Mutating a nanobody against a DUF1311 domain-containing protein

The starting design is a 112-residue nanobody that lies across helices and the C-terminal loop of its target, a DUF1311 domain-containing protein from Enterobacteriaceae. All structures and outcomes here are computed predictions, untested by experiment.

Target: MKLNIILSTLLLTVSCAGSAASFDCHRATGTDEKTICTDRQLSELDTEMAIKYHWLKGLAGMGVAGEMEDTQRAWLKKRQSCGSDSACLRTRYRQRIQALDKIYDSIPGPVI

Starting nanobody: EVQLVESGGGLVQAGGSLRLSCVASGIPVGSSALAWYRQPPGNERDWVATILLNLTKYADSVKGRFTVSRDNAKNTLYLQMNSLEPEDTATYYCWDYKSKIWGQGTLVTVSS

Modelled complex:
């Protein structure tokens, strides 16, 4: 296969399958997940949330980390209830990110 | 392999400014939790600042004077130090929370 044919098919608008950091878009089954995977703004919000969740849980003490896991599960149910409503999904993500940012403000300086 | 290389230290008069750099390889600075620490002569390493995405946190002794930032294109972490005081004299290190890797350090000497 010659790369010259590939250049013709690039059409400049090939949208790679959408991505998310907190779940596998190839295995997405919920309407909320499918919507997130196809919406750049929602995909970027999911990435921000996932990175913050991962790192803050590792920086926090065991009690705070456990509470973060519980509230993450509860938040995922709220996100699922949005279905394909992008405005609802954006609101859920921004609220979760704000909650994670407050947790970060409460953590004392890191220990080596 | 993660490597962190600090630079930008030197001798500066009290009230002056310096910008430290930490060039990273093996990790993406833009999505990593990174920190600056400092070790005053004859003392233990003290936490200075942490950055994760848009979230920053500072030790009380440097708030309002120091700013942590990054340049993702150069994979570099920065520490802008303003209104320097003799008590800021230390070897400054960058730190990656995931790999537990330190840089070699850069010496800052603040003369009165």

Numbering is sequential along each chain. The binder's Ser31, Ala33, Leu52 and Lys98 gather around target Trp55. Its CDR2 loop stretches from target Glu48 to Ile107, while its framework and CDR3 meet the target's tail, Gly109 to Ile112. Each mutant is made from and compared with the reference, the best design so far, which is initially this one.

1. The binder is changed by histidine in place of Lys57, in CDR2. What follows for predicted binding is severe impairment. The lysine rests against target Tyr104 and hydrogen-bonds to the backbone of target Tyr104, Asp105 and Ile107. The mutant cannot be placed reliably, perhaps because histidine is too short to reach this backbone at the helix end.

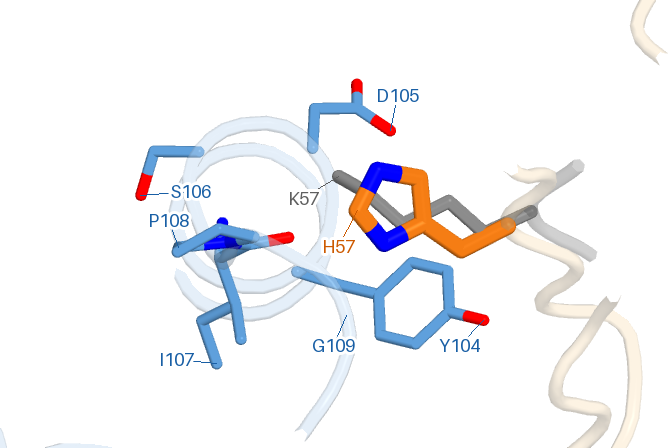
Histidine in place of binder Lys57 beside target residues Tyr104 to Gly109, with the old side chain gray, the new one orange and the target's residues blue. These views use one predicted model apiece and draw its polar contacts as dashes; the text counts only contacts that most of the models share.

2. The mutant with aspartate in place of Leu53, in CDR2, is predicted to bind much worse. The leucine lies against target Glu48, Ile51 and Lys52, and the mutant has no dependable position. Aspartate removes a nonpolar surface and would put negative charge near the glutamate, both plausible costs.

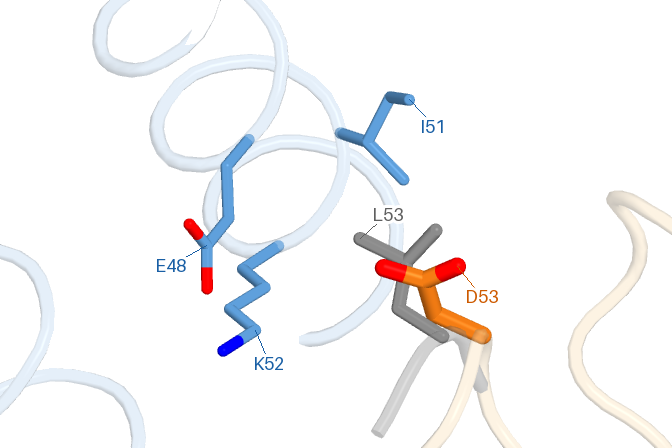
Aspartate in place of binder Leu53, with target Glu48, Ile51 and Lys52.

3. The binder bearing phenylalanine in place of Leu52, in CDR2, is predicted to fall far short of the reference. The leucine sits against target Trp55. A rigid ring may not fit that space, although the modelled complex is too uncertain to show a clash.

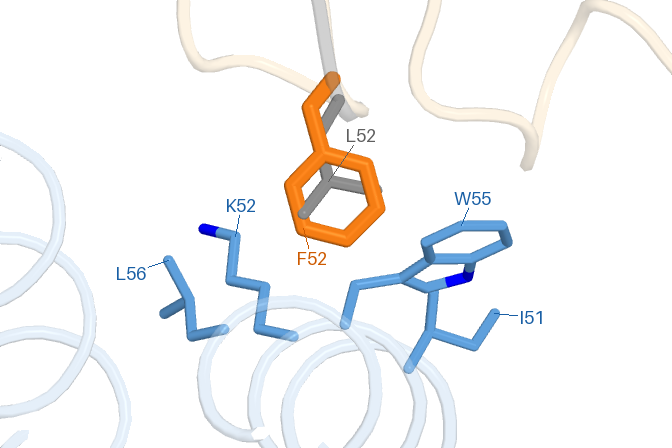
Phenylalanine in place of binder Leu52, with target Ile51, Lys52, Trp55 and Leu56.

4. CDR2 receives tyrosine in place of Leu53 and glutamate in place of Leu55. The computed result is a large loss of binding. Binder Leu55 lies against target Lys52, Asp101 and Tyr104, so a glutamate there might be repelled by the aspartate. No clear binding arrangement emerges, and the two mutations cannot be judged separately.

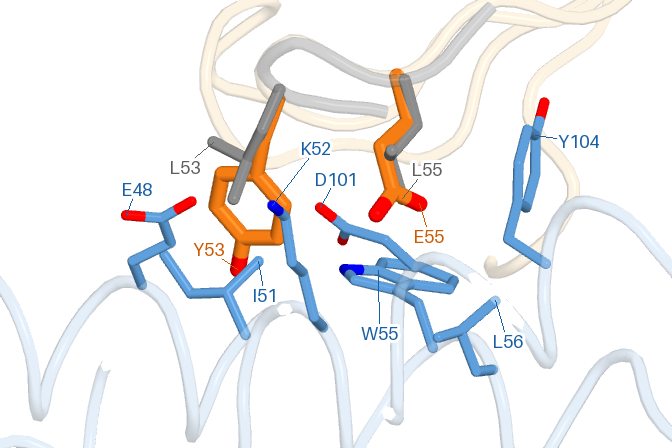
Tyrosine at binder position 53 and glutamate at 55, laid onto the earlier pose, with target residues including Ile51, Lys52, Asp101 and Tyr104.

5. The mutant with isoleucine in place of Lys57 is expected to bind far more weakly. Its placement is unresolved. Isoleucine could offer target Tyr104 a nonpolar surface, but its side chain cannot donate hydrogen bonds. Together with histidine, it suggests that lysine's reach and charged tip matter.

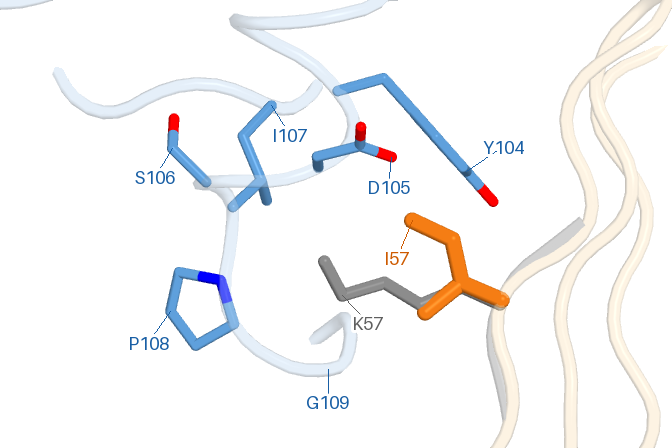
Isoleucine in place of binder Lys57, laid onto the earlier pose, with target residues Tyr104 to Gly109.

6. The binder bearing phenylalanine in place of Leu53, tyrosine in place of Leu55 and phenylalanine in place of CDR3 Tyr97 is predicted to outperform the reference. Phe53 covers the same target residues as the leucine. Tyr55 adds contact with target Leu56 and a hydrogen bond to target Asp101. Position 97 moves from target Leu59 and Pro110 to Trp55 and Ile112. The binder shifts, and its Lys57 loses some hydrogen bonds, so no single mutation can take the credit. All three are carried forward.

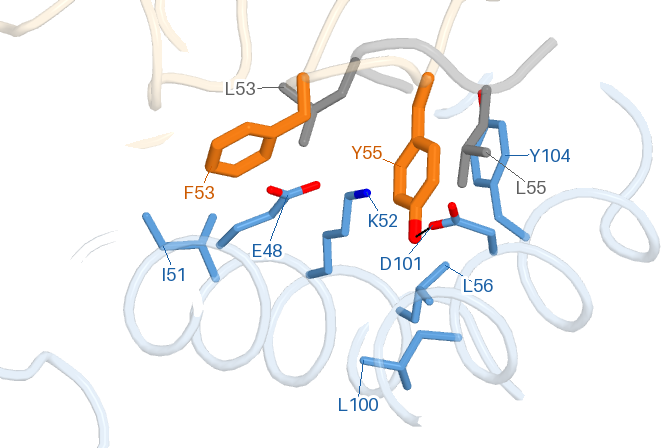
Phenylalanine at binder position 53 and tyrosine at 55, with target residues including Ile51, Lys52, Leu56, Asp101 and Tyr104.

7. The binder is changed by isoleucine in place of Asn54, leucine in place of Tyr55 and leucine in place of Phe97. Predicted binding drops sharply. The mutations remove the side chains that hydrogen-bond to target Lys52 and Asp101, along with the ring against target Trp55 and Ile112. With no trustworthy structure, it is unclear which change matters.

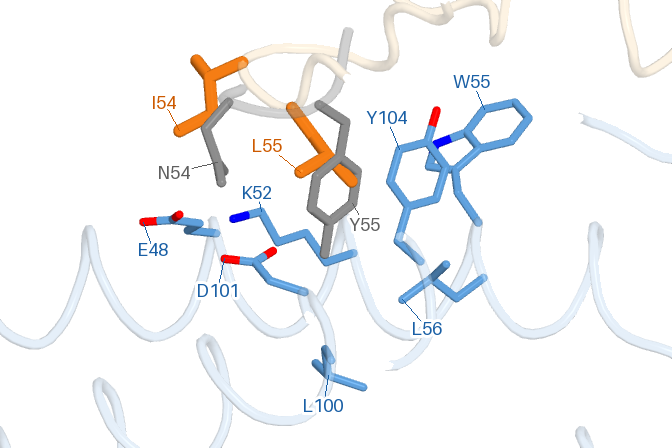
Isoleucine at binder position 54 and leucine at 55, with target residues including Glu48, Lys52, Asp101 and Tyr104.

8. The mutant with leucine in place of Ala33, in CDR1, is predicted to bind better. Both side chains touch target Trp55, but the larger leucine presumably fills the space beside the ring more fully. Binder Leu52 moves off that ring, and binder Lys57 regains a hydrogen bond to the backbone of target Tyr104. This mutant becomes the reference.

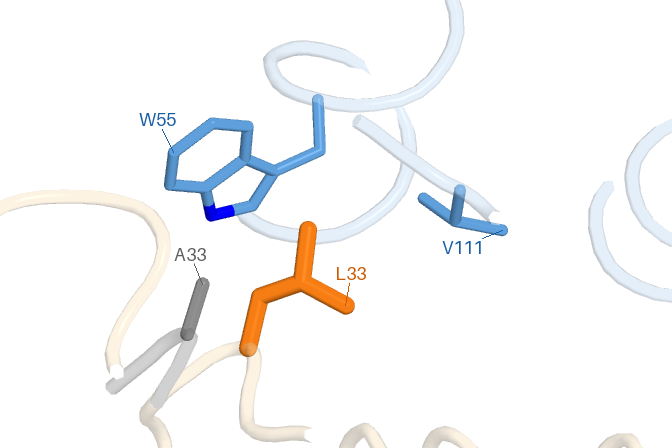
Leucine in place of binder Ala33, with target Trp55 and Val111.

9. The binder bearing asparagine in place of Phe53 is expected to underperform the reference badly. The ring covers target Glu48, Ile51 and Lys52, whereas the mutant finds no definite seat. Asparagine is neutral, so the earlier loss with aspartate probably reflects missing nonpolar surface and not charge alone.

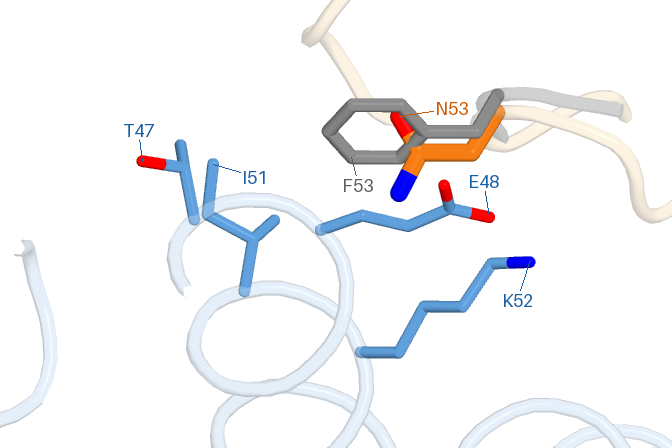
Asparagine in place of binder Phe53, laid onto the earlier pose, with target Thr47, Glu48, Ile51 and Lys52.

10. The binder is changed by histidine in place of Phe53. The prediction is a major impairment. The complex is again poorly defined. Histidine retains a flat ring but is smaller and more polar, suggesting that the patch around target Ile51 needs hydrophobicity more than aromaticity.

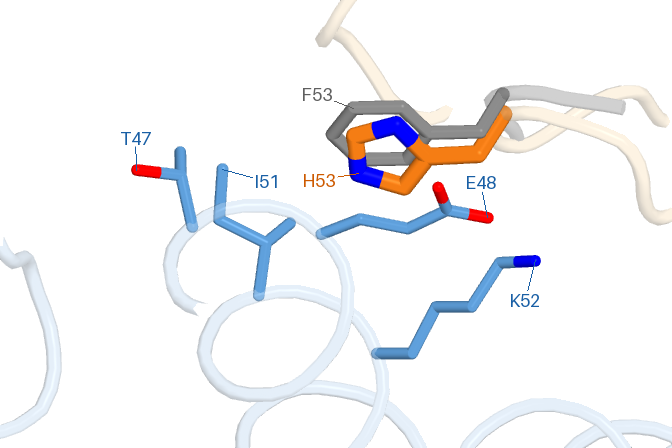
Histidine in place of binder Phe53, laid onto the earlier pose, with target Thr47, Glu48, Ile51 and Lys52.

11. The mutant with lysine in place of Asn54, in CDR2, is computed to bind much worse. In this reference the asparagine only grazes target Glu48 and Lys52, so lost contacts hardly explain the result. A long, positive side chain may crowd or repel target Lys52, but no reliable structure confirms this.

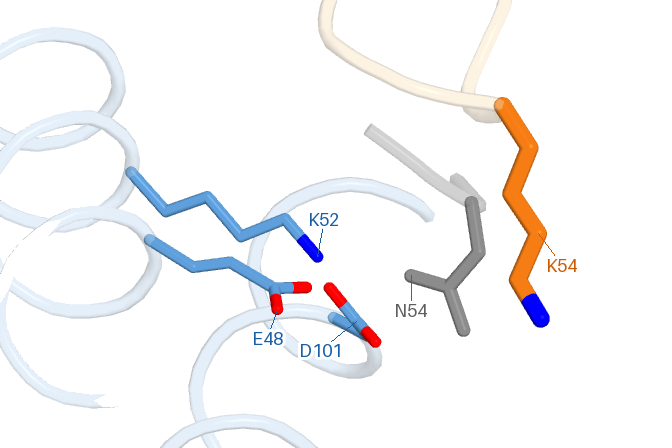
Lysine in place of binder Asn54, with target Glu48, Lys52 and Asp101.

12. The binder bearing leucine in place of Tyr55 outperforms the reference in the prediction. Restoring the original residue gives up the tyrosine's hydrogen bond, by now to target Asp105, but regains contact with target Lys52 while keeping Asp101 and Tyr104. Binder Leu52 also returns to target Trp55. A snug fit seems worth more here than the hydrogen bond, and the loss in mutant 7 more likely came from its other mutations. Leu55 is carried forward.

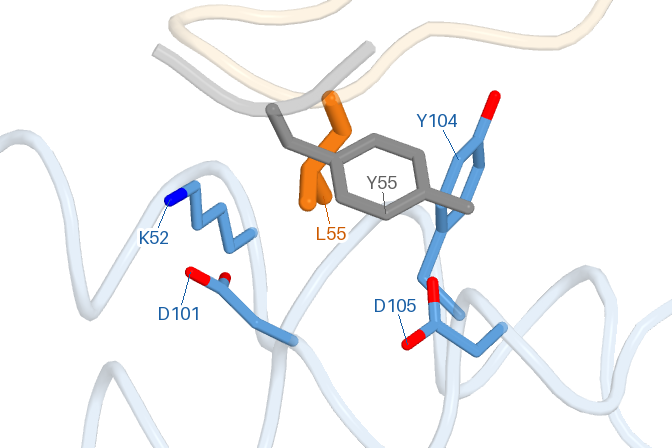
Leucine in place of binder Tyr55, with target Lys52, Asp101, Tyr104 and Asp105.

13. The binder is changed by leucine in place of Thr56, in CDR2. No net effect on binding is predicted. Either side chain merely brushes target Tyr104, so the added hydrophobic surface probably has little to cover. Binder Thr50 and Lys57 gain contact with target Val111 to no evident benefit, and the reference stands.

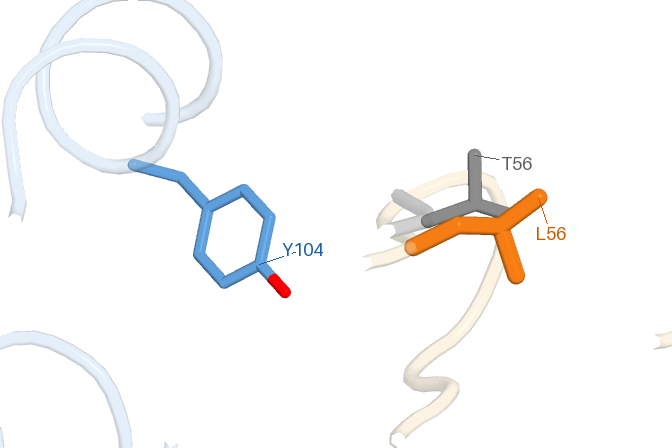
Leucine in place of binder Thr56, with target Tyr104.

14. The mutant with phenylalanine in place of CDR1 Gly30 and arginine in place of Phe97 is expected to bind better. The glycine has no lasting contact, whereas Phe30 reaches target Thr47 and Ile51. Arg97 keeps the contacts with target Trp55 and Ile112, as suits a long side chain with a flat end. Binder Ser31 also gains contacts with target Ile51 and Trp55, and binder Leu33 with target Leu59. The wider CDR1 footprint is a plausible cause, though neither mutation is tested alone. Both are kept.

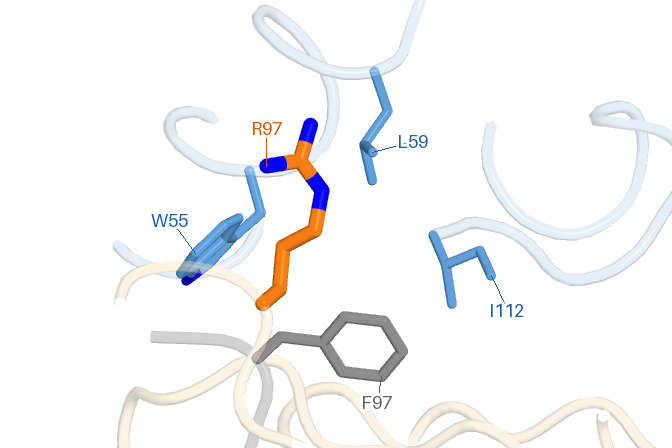
Arginine in place of binder Phe97, with target Trp55, Leu59 and Ile112.

15. The binder bearing alanine in place of Ser32, aspartate in place of Asn54 and threonine in place of Ser99 is predicted to perform like the reference. Position 32, in CDR1, still only skims target Trp55, and position 99, in CDR3, makes no steady contact. Asp54 turns a hydrogen bond with target Lys52 into a salt bridge, but lies near the like charges of target Glu48 and Asp101. Attraction and repulsion may cancel. The mutations are not kept.

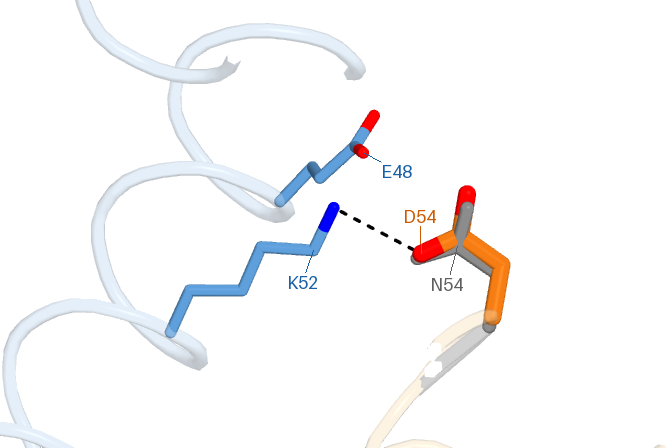
Aspartate in place of binder Asn54, with target Glu48 and Lys52.

16. The binder is changed by threonine in place of Ser32 and isoleucine in place of Leu55. A large impairment of binding is predicted. Thr32 remains marginal to target Trp55, and Ile55 touches the same residues as the leucine, so their own contacts do not explain it. Elsewhere, binder Leu33 leaves target Leu59, and binder Thr50 loses its hydrogen bond to the backbone of target Pro110. Both new side chains branch next to the backbone, and either might distort its loop.

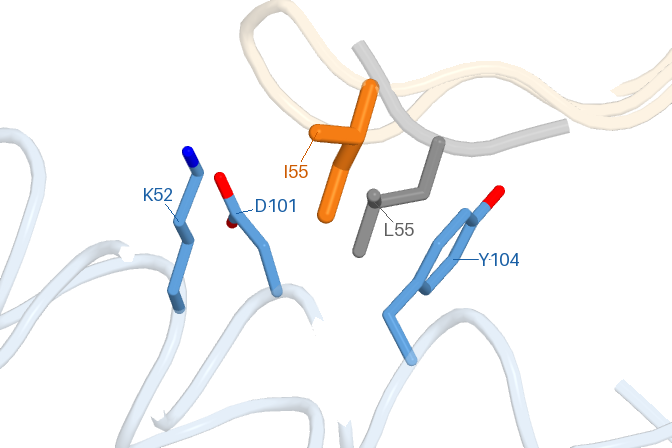
Isoleucine in place of binder Leu55, with target Lys52, Asp101 and Tyr104.

17. The mutant with proline in place of Phe53 is predicted to bind far worse. Proline keeps contact with target Ile51 but loses Glu48 and Lys52. Binder Asn54 switches from target Lys52 to Glu48, and binder Thr50 loses its bond to target Pro110. Though nonpolar, proline is likely too small for the patch and may bend CDR2 unfavorably.

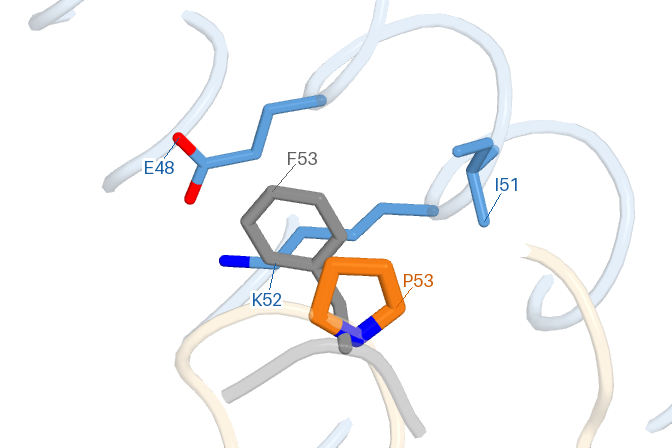
Proline in place of binder Phe53, with target Glu48, Ile51 and Lys52.

The best design overall is mutant 14, which has a confidently modelled interface and is predicted to bind far better than the start. It differs from the start by Phe30, Leu33, Phe53 and Arg97.

Final nanobody: EVQLVESGGGLVQAGGSLRLSCVASGIPVFSSLLAWYRQPPGNERDWVATILFNLTKYADSVKGRFTVSRDNAKNTLYLQMNSLEPEDTATYYCWDRKSKIWGQGTLVTVSS

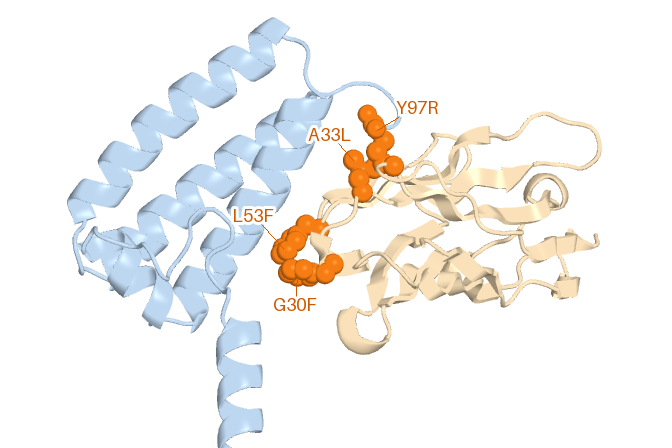
The whole final complex, with the target pale blue, the binder pale orange and the side chains that differ from the start as orange spheres.

For this target, the predictions favor nonpolar cover on the helix bearing Ile51 and Trp55. Binder position 53 needs a sizeable hydrophobic side chain, such as phenylalanine or leucine, over target Ile51. Leucines at binder positions 33 and 52 suit target Trp55, and leucine at 55 fits among target Lys52, Asp101 and Tyr104. Phe30 and Arg97 are favored as a pair, reaching target Thr47 and Ile112 respectively. The favored polar residues are binder Lys57, bonding to the backbone around target Asp105, and a short partner for target Lys52 at position 54, either asparagine or perhaps aspartate.

The predictions argue against aspartate, asparagine, histidine or proline at binder position 53, phenylalanine at 52, lysine at 54, and histidine or isoleucine at 57. Glutamate and isoleucine at 55 are suspect, though each is tested only alongside another mutation.